Designing a minibinder against a putative glutamine amidotransferase

The target is a putative glutamine amidotransferase from Acetomicrobium. Its sequence, possibly one domain of the protein, is: MKPLIGVSCAWSVETWSSDESQDGYLYVGKEYVDAVLDSGGVPFVLPIVSNEEILKAVAMDIVSVIDGLLLSGGGSVEGMPSKPTRPTLIEQQPIRYQFEKELLLHAREKGMPIFGICRGCQMIAEVFGGKMNYSCFLQGHRQKEPGDRPTHSIKIMDNTKASQVVQVDSMMVNSFHVQCIDFVPEGFVASGISDDGVIEMIESAVDPFVWGTQFHPEEMRLSCELAKRIIDFFIKKAKTYKESR

The site is formed mostly by loops. Against it we begin with a 65-residue minibinder: RYPRETFRELSDEAYDYYQGESPYSKDEAADIIRDNLRRYYGFADVDLDDYDADDVVDYALYVDR

Structure prediction before any mutation:
Amino acid sequence: MKPLIGVSCAWSVETWSSDESQDGYLYVGKEYVDAVLDSGGVPFVLPIVSNEEILKAVAMDIVSVIDGLLLSGGGSVEGMPSKPTRPTLIEQQPIRYQFEKELLLHAREKGMPIFGICRGCQMIAEVFGGKMNYSCFLQGHRQKEPGDRPTHSIKIMDNTKASQVVQVDSMMVNSFHVQCIDFVPEGFVASGISDDGVIEMIESAVDPFVWGTQFHPEEMRLSCELAKRIIDFFIKKAKTYKESR
Amino acid sequence: RYPRETFRELSDEAYDYYQGESPYSKDEAADIIRDNLRRYYGFADVDLDDYDADDVVDYALYVDR
């Protein structure tokens, strides 16, 4: 039976018009859903729970039924921030941040496979003790080309899960980010690094399996075999987890 | 038009500014961003003129990830 993959989403309070919007929207890019499908998983789009009294319990219940956790990228700033100044990850999407943190902590405790893409990769790093660089855009990293077109090279570090999966010393990837990981948390390694020194892939040094990409393999999955392999590997890990429990 | 496209346009404009590719000065870009934030993103009760152009352009960079 195919593994059930929880896919995180964003919360938007954007309005459709100047008149009003009462409730906002939960949303996720379609490419995340299709990437899970194309790699043999069953996508399960997760809610965001903002009620602090129940969010931990709901995250725990969700983790009890899924076989893998995919933290999606993207999203827009949430709600009504008090000041329009350069926001950190939690300040950008505070409601999403708090729920994704609980999902990550419970999934890690269960030994569940975790994959983070773009913002999801940054969330993994931050939640487990790494640190963000909020000036990465000064080095570029936000391509104008469509997401299925890779635009820059990353080096794949030897003796990593990444190197075993892609079996090349370097690969071309897309780039759609303004912030990046400054350093990885203890227990993690940087497994892909761009020519200008940006951390583009991270992985847990030991089990349980946790993997993150700063680039978007879901957007390249049809045009780049190596991007597809990365997603396939995560789904394979989720299937093993499903079969072991 | 959809608000997410407006967020992307704002973020792209801020990025172009930092790459030296914007046709606007920072003050002009900031004014465009303030107007859009007031109209479409729930900043109607925030006095966006109290924030300098640097803060506003930086914020716009991060509105659409």

At the start, the binder's first helix runs from target Glu14 to target Phe137, Arg142 and Lys144, while its third helix meets the target loop spanning Val77 to Pro87. All structures and outcomes here are computed, and none is measured. Each trial edits the best design so far, called the incumbent, and only an improvement replaces it.

Trial 1 changes tyrosine 40 to arginine and aspartate 55 to glutamate. The pair is predicted to underperform the incumbent. Binder Tyr40, in a loop, only grazes target Thr15, and binder Asp55, in the third helix, grazes target Pro84 and Thr85. The variant cannot be placed reliably, so contacts do not explain the loss.

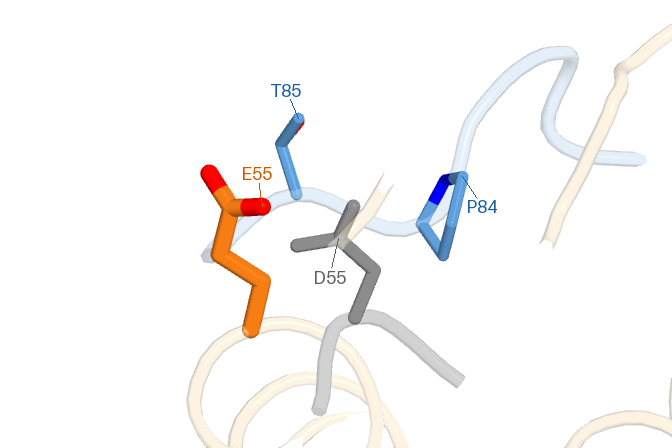
Aspartate 55 to glutamate beside target Pro84 and Thr85, with the old side chain gray, the new one orange and target residues blue. Each close-up shows one of several predicted models, with close polar atoms joined by dashes; some don't hold up in repeat predictions, and the text doesn't count them.

Trial 2 changes proline 3 to tyrosine. Predicted binding resembles that of the incumbent. In the first helix, the proline rests against target Glu14 and Trp16, whereas the tyrosine finds no lasting partner. The proline's packing therefore seems dispensable.

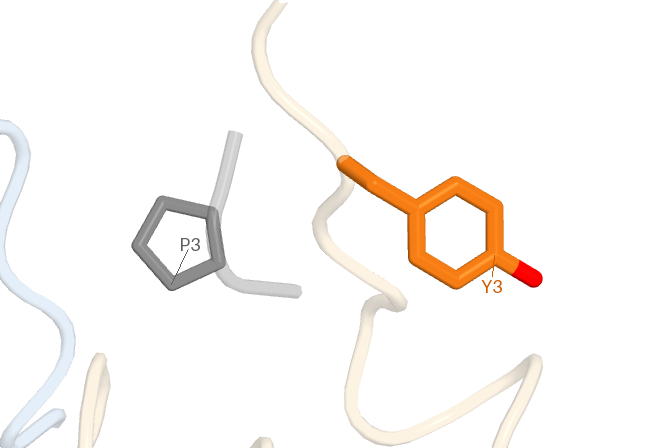
Proline 3 to tyrosine, with the old binder laid onto the new pose.

Trial 3 changes valine 63 to leucine. Predicted affinity increases, and the edit is kept. Both residues, in the third helix, form a backbone-to-backbone hydrogen bond with target Val77, but only valine packs against it. Elsewhere, binder Arg4 leaves its packing against target Tyr27 and gains a hydrogen bond to the backbone of target Thr15. The binder may settle differently, but the local contacts do not explain the gain.

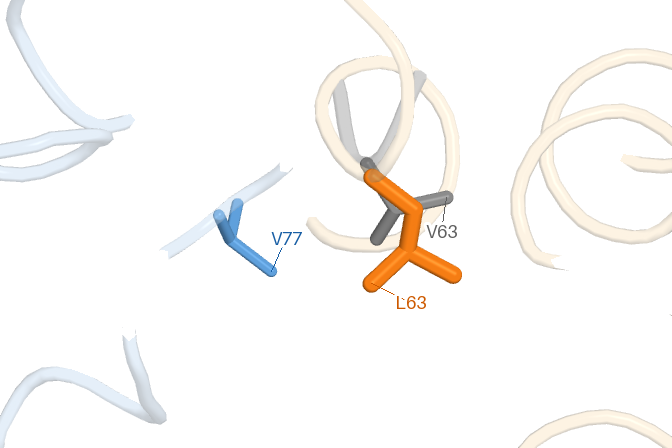
Valine 63 to leucine beside target Val77.

Trial 4 changes aspartate 58 to asparagine. On this prediction, binding would be about the same. The aspartate, in the third helix, forms a salt bridge with target Arg86. The neutral amide instead bonds to that arginine's backbone and touches target Thr85, while binder Leu63 loses its bond to target Val77. The new contacts may offset the lost ones.

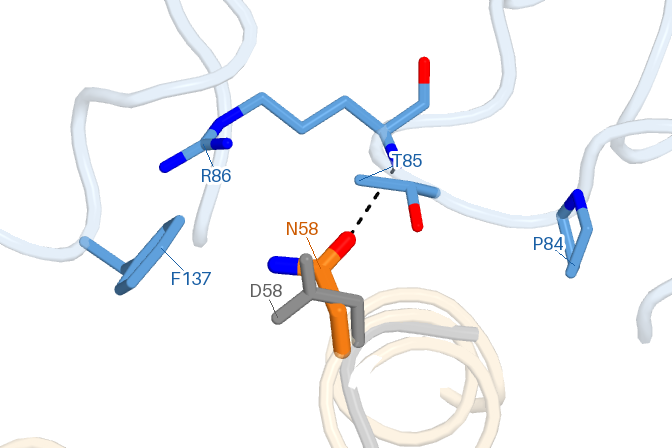
Aspartate 58 to asparagine among target Pro84, Thr85, Arg86 and Phe137.

Trial 5 changes arginine 8 to tyrosine, aspartate 12 to asparagine, tyrosine 59 to tryptophan and leucine 61 to isoleucine. Basically, predicted binding stays where it is. In the first helix, binder Tyr8 removes a positive charge near target Arg142, but binder Asn12 reduces a salt bridge with that arginine to a hydrogen bond. In the third, binder Trp59 keeps target Met80, Pro81 and Pro87 while losing Val77, Gly79 and Pro84, and binder Ile61 touches target Val178 as well as Phe137. Gains and losses may cancel.

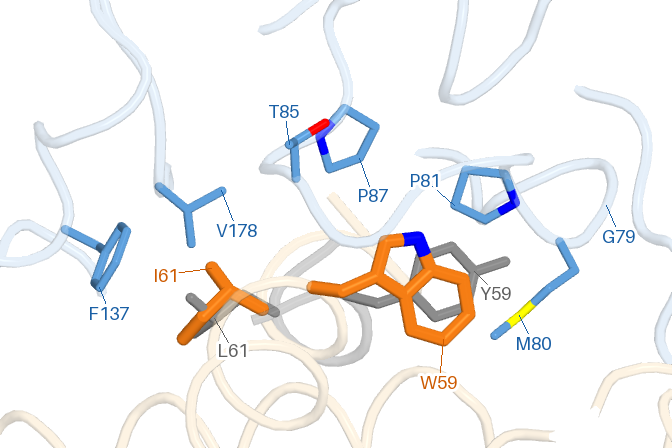
Tyrosine 59 to tryptophan and leucine 61 to isoleucine near target Met80, Pro81, Pro87, Phe137 and Val178.

Trial 6 changes aspartate 58 to tyrosine. The edit is predicted to roughly match the incumbent. The tyrosine trades the salt bridge for a hydrogen bond to target Arg86, lies against target Arg86, Pro87 and Phe137, and bonds to the backbone of target Tyr134. However, binder Tyr62 loses its packing with target Arg86, and binder Leu63 its backbone bond. A larger residue can apparently gain contacts at its neighbors' expense.

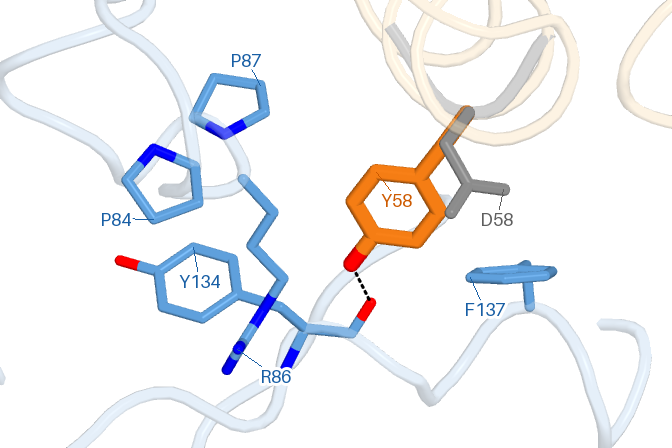
Aspartate 58 to tyrosine among target Arg86, Pro87, Tyr134 and Phe137.

Trial 7 changes phenylalanine 43 to glutamine and aspartate 64 to asparagine. Predicted binding trails that of the incumbent. Both positions lie in binder loops, where the phenylalanine covers target Gly79 and Met80 and the aspartate brushes target Gly75 and Ser76. The variant has no dependable pose. A polar amide may suit the greasy methionine poorly, but neither edit is isolated.

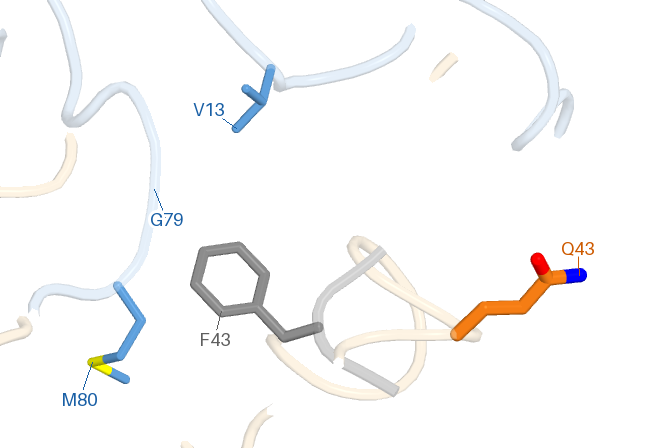
Phenylalanine 43 to glutamine near target Val13, Gly79 and Met80, with the variant laid onto the earlier design's pose.

Trial 8 changes tyrosine 59 to glutamate. Predicted affinity decreases. The tyrosine nestles among target Val77, Met80, Pro81, Pro84 and Pro87 and bonds to the backbone of target Gly79. With glutamate, the binder's placement becomes uncertain. This nonpolar patch probably suits a ring far better than a charge that prefers water.

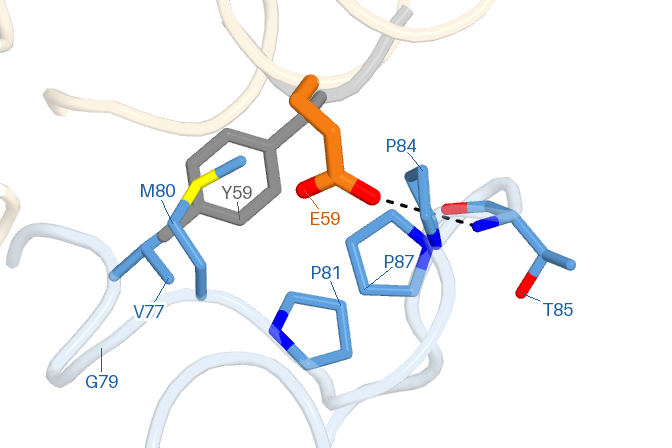
Tyrosine 59 to glutamate among target Val77, Met80, Pro81, Pro84 and Pro87.

Trial 9 changes glutamine 19 to lysine. On this prediction, binding would be weaker. The glutamine, in the first helix, hydrogen bonds to the backbone of target Phe137, while lysine merely skims target Phe137, Leu138 and Gly140. Hydrogen bonds to target Glu14, Thr15 and Val77 also disappear, suggesting that the amide helps position the whole binder.

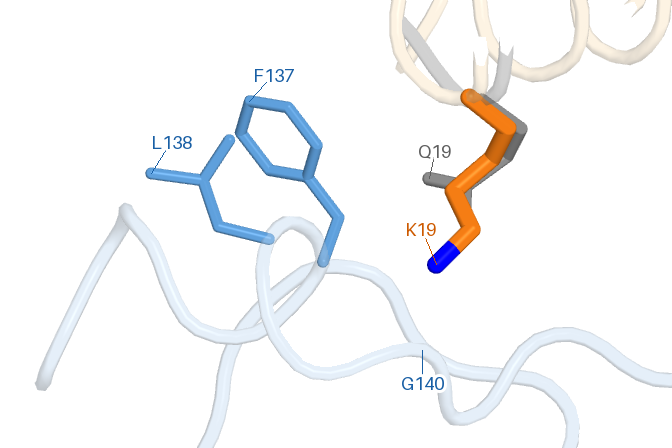
Glutamine 19 to lysine beside target Phe137, Leu138 and Gly140.

Trial 10 changes arginine 65 to asparagine. Basically, the edit pushes predicted binding upward, and it is carried forward. The binder's last residue keeps its backbone bond to target Gly75 and exchanges packing against target Phe176 and Val178 for a hydrogen bond to target Gln179. Binder Arg4 also gains a salt bridge with target Glu14. A small neutral residue may fit better here, since in the starting design the arginine lies near the like charge of target Arg119.

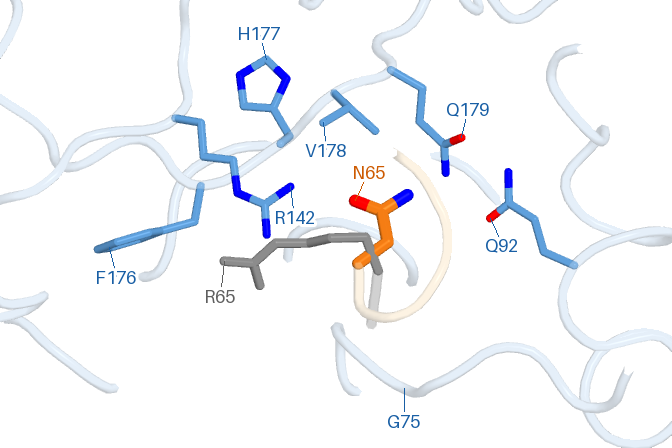
Arginine 65 to asparagine among target Gly75, Phe176, Val178 and Gln179.

Trial 11 changes proline 3 to threonine, tyrosine 41 to proline, tyrosine 51 to phenylalanine and tyrosine 59 to phenylalanine. The set is predicted to outperform the incumbent, and all four edits are kept. Binder Thr3 adds a backbone hydrogen bond to target Glu14, plausibly using the amide hydrogen that proline lacks. Binder loop position 41 remains marginal, near target Val13. Binder Phe51, also in a loop, retains target Met80 and Pro84, and binder Phe59 retains its nonpolar patch without the bond to target Gly79. The two rings seem able to spare their hydroxyls, though no single edit can take the credit.

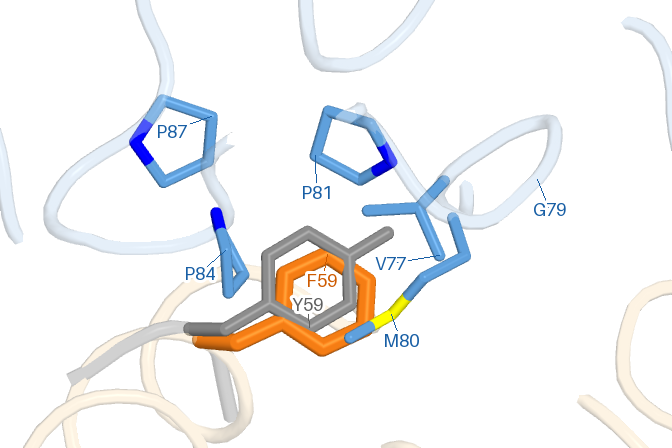
Tyrosine 59 to phenylalanine among target Val77, Gly79, Met80, Pro81, Pro84 and Pro87.

Trial 12 changes aspartate 64 to glutamate. Computed binding resembles that of the incumbent. The aspartate already hydrogen bonds to target Ser76. The longer glutamate adds a bond to that serine's backbone and lies against target Gly75 and Ser76. The cost of ordering a more flexible side chain may absorb the benefit.

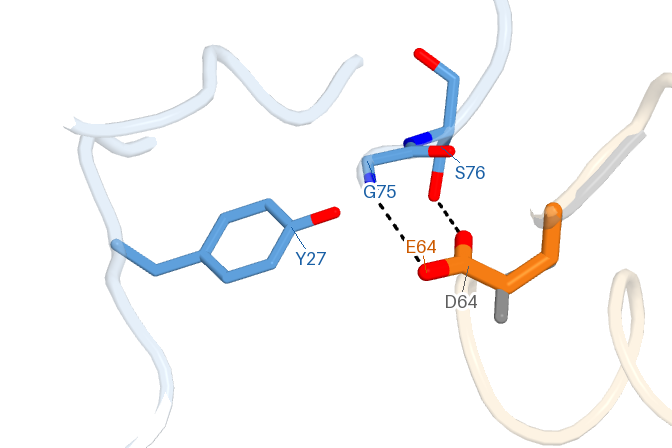
Aspartate 64 to glutamate beside target Tyr27, Gly75 and Ser76.

Trial 13 changes phenylalanine 7 to serine, phenylalanine 43 to tryptophan, valine 46 to leucine and aspartate 58 to tyrosine. Modelled affinity decreases. In the first helix, binder Ser7 loses the ring's packing against target Ser76 and Val77. Binder Trp43 still touches target Met80, but binder loop residues 46, 48 and 51 no longer pack there. Binder Tyr58 makes much the same contacts as in trial 6, where it is neutral, so the lost nonpolar packing is the likelier cause.

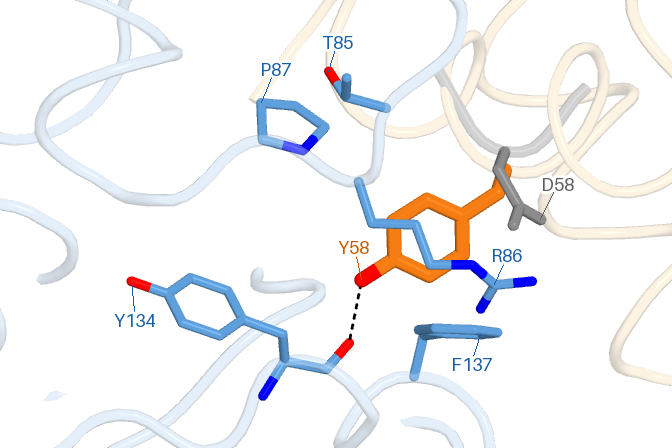
Aspartate 58 to tyrosine among target Thr85, Arg86, Pro87, Tyr134 and Phe137.

Trial 14 changes glycine 42 to leucine and aspartate 64 to glutamate. On this prediction, binding would be stronger, and both edits join the incumbent. The loop glycine hardly reaches the target, whereas leucine fits against target Val13, Glu78 and Gly79. Binder Glu64 bonds to target Ser76 and now to Tyr27 too. Because the glutamate alone makes little difference in trial 12, the leucine probably supplies the gain, by itself or together with it.

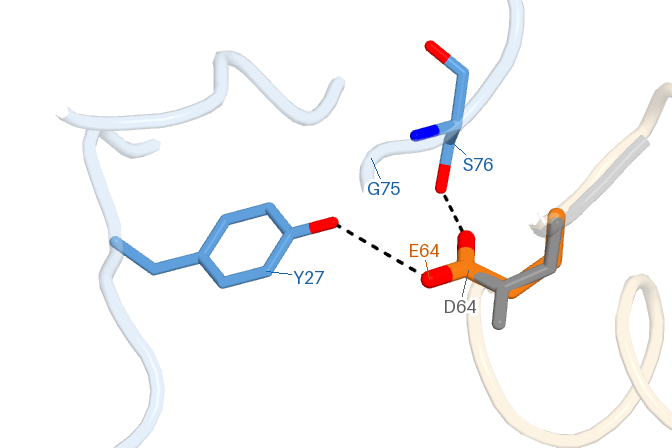
Aspartate 64 to glutamate with target Tyr27, Gly75 and Ser76.

Trial 15 changes asparagine 65 back to arginine. Basically, this pushes predicted binding downward. The backbone bond to target Gly75 survives, but binder Glu64 loses its bond to target Tyr27, and binder Asp58 its bond to the backbone of target Arg86. The incumbent's asparagine no longer bonds to target Gln179, so that contact cannot explain its advantage here. Arginine's bulk or charge may unsettle its neighbors.

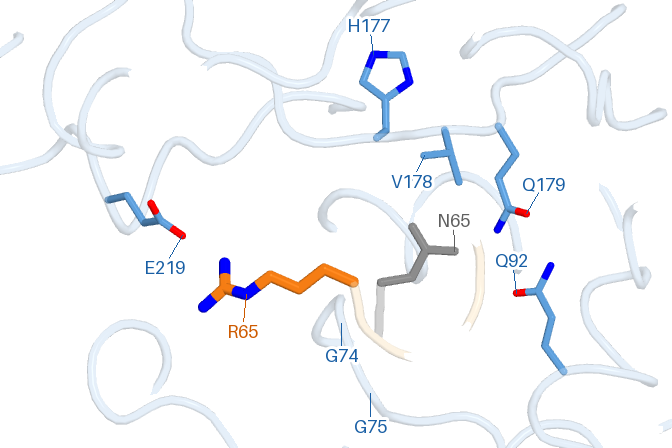
Asparagine 65 to arginine among target Gly74, Gly75, Gln92, Val178 and Gln179.

Trial 16 changes glutamate 21 to lysine and leucine 61 to serine. The pair is predicted to underperform the incumbent by a wide margin. Binder Glu21, in a loop, forms a salt bridge with target Lys144, which a lysine cannot make and may repel. Binder Leu61 leans on target Phe137, while the small polar serine only grazes target Arg142 and Val178. Either loss could be costly, and this trial cannot separate them.

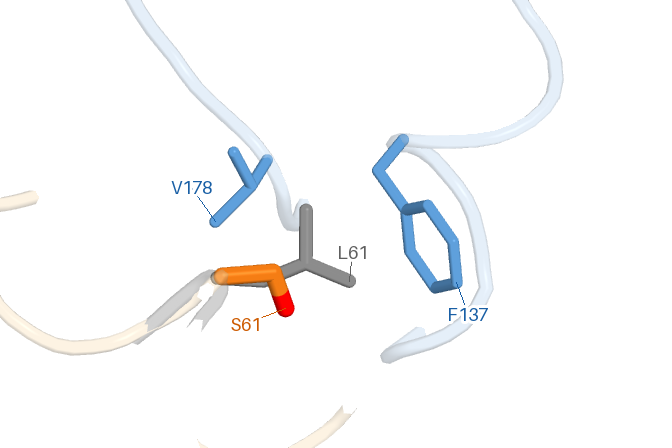
Leucine 61 to serine beside target Phe137 and Val178.

Trial 17 changes phenylalanine 51 to lysine. Predicted binding resembles that of the incumbent. The lysine still lies against target Met80, presumably through its hydrocarbon stem, and replaces contact with target Pro84 by a hydrogen bond to the backbone of target Ser82. The exchange appears even, and phenylalanine stays.

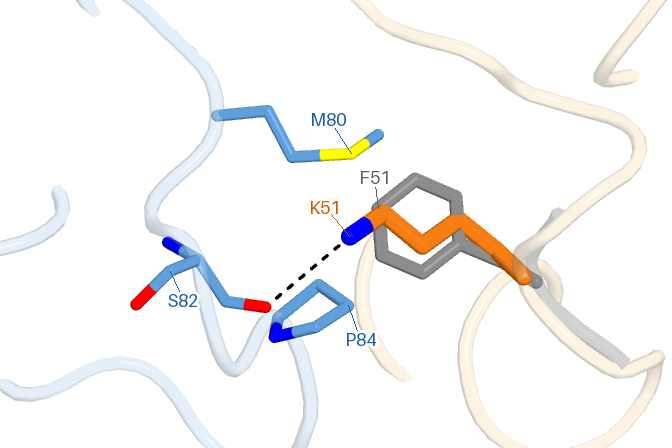
Phenylalanine 51 to lysine beside target Met80, Ser82 and Pro84.

The best design is the one from trial 14, predicted to bind far better than the start through a confidently modelled interface. It carries Thr3, Pro41, Leu42, Phe51, Phe59, Leu63, Glu64 and Asn65, giving this sequence: RYTRETFRELSDEAYDYYQGESPYSKDEAADIIRDNLRRYPLFADVDLDDFDADDVVDFALYLEN

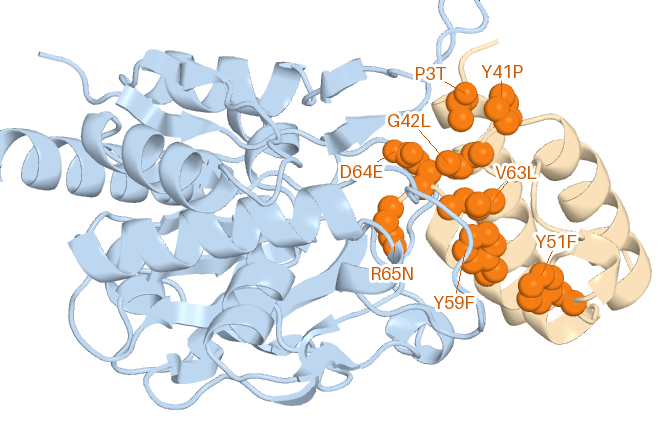
The final complex, with the target pale blue, the binder pale orange and side chains that differ from the start as orange spheres.

The predictions favor a binder that covers the target loop around Met80 with nonpolar side chains. That means an aromatic ring at binder position 59, supported by Phe7, Leu42, Phe43, Val46 and Leu48. They also favor surrounding target Phe137 with binder Tyr15, Tyr18 and a hydrophobic residue at 61, while binder Gln19 holds its backbone and binder Tyr62 lies against target Arg86 and Pro87. Acids at binder positions 12, 16 and 21 complement target Arg142 and Lys144, and binder Thr3 and Arg4 engage target Glu14. At the binder's end, the preferred residues are Leu63, Glu64 and Asn65, bonded along target Gly75 to Val77.

Binder positions 3, 51 and 58 tolerate the single substitutions tried. The predictions argue against glutamate at binder position 59, lysine at 19 and arginine at 65. Less certainly, since those edits come in groups, they discourage polar replacements at binder positions 7, 43 and 61 and a reversed charge at 21.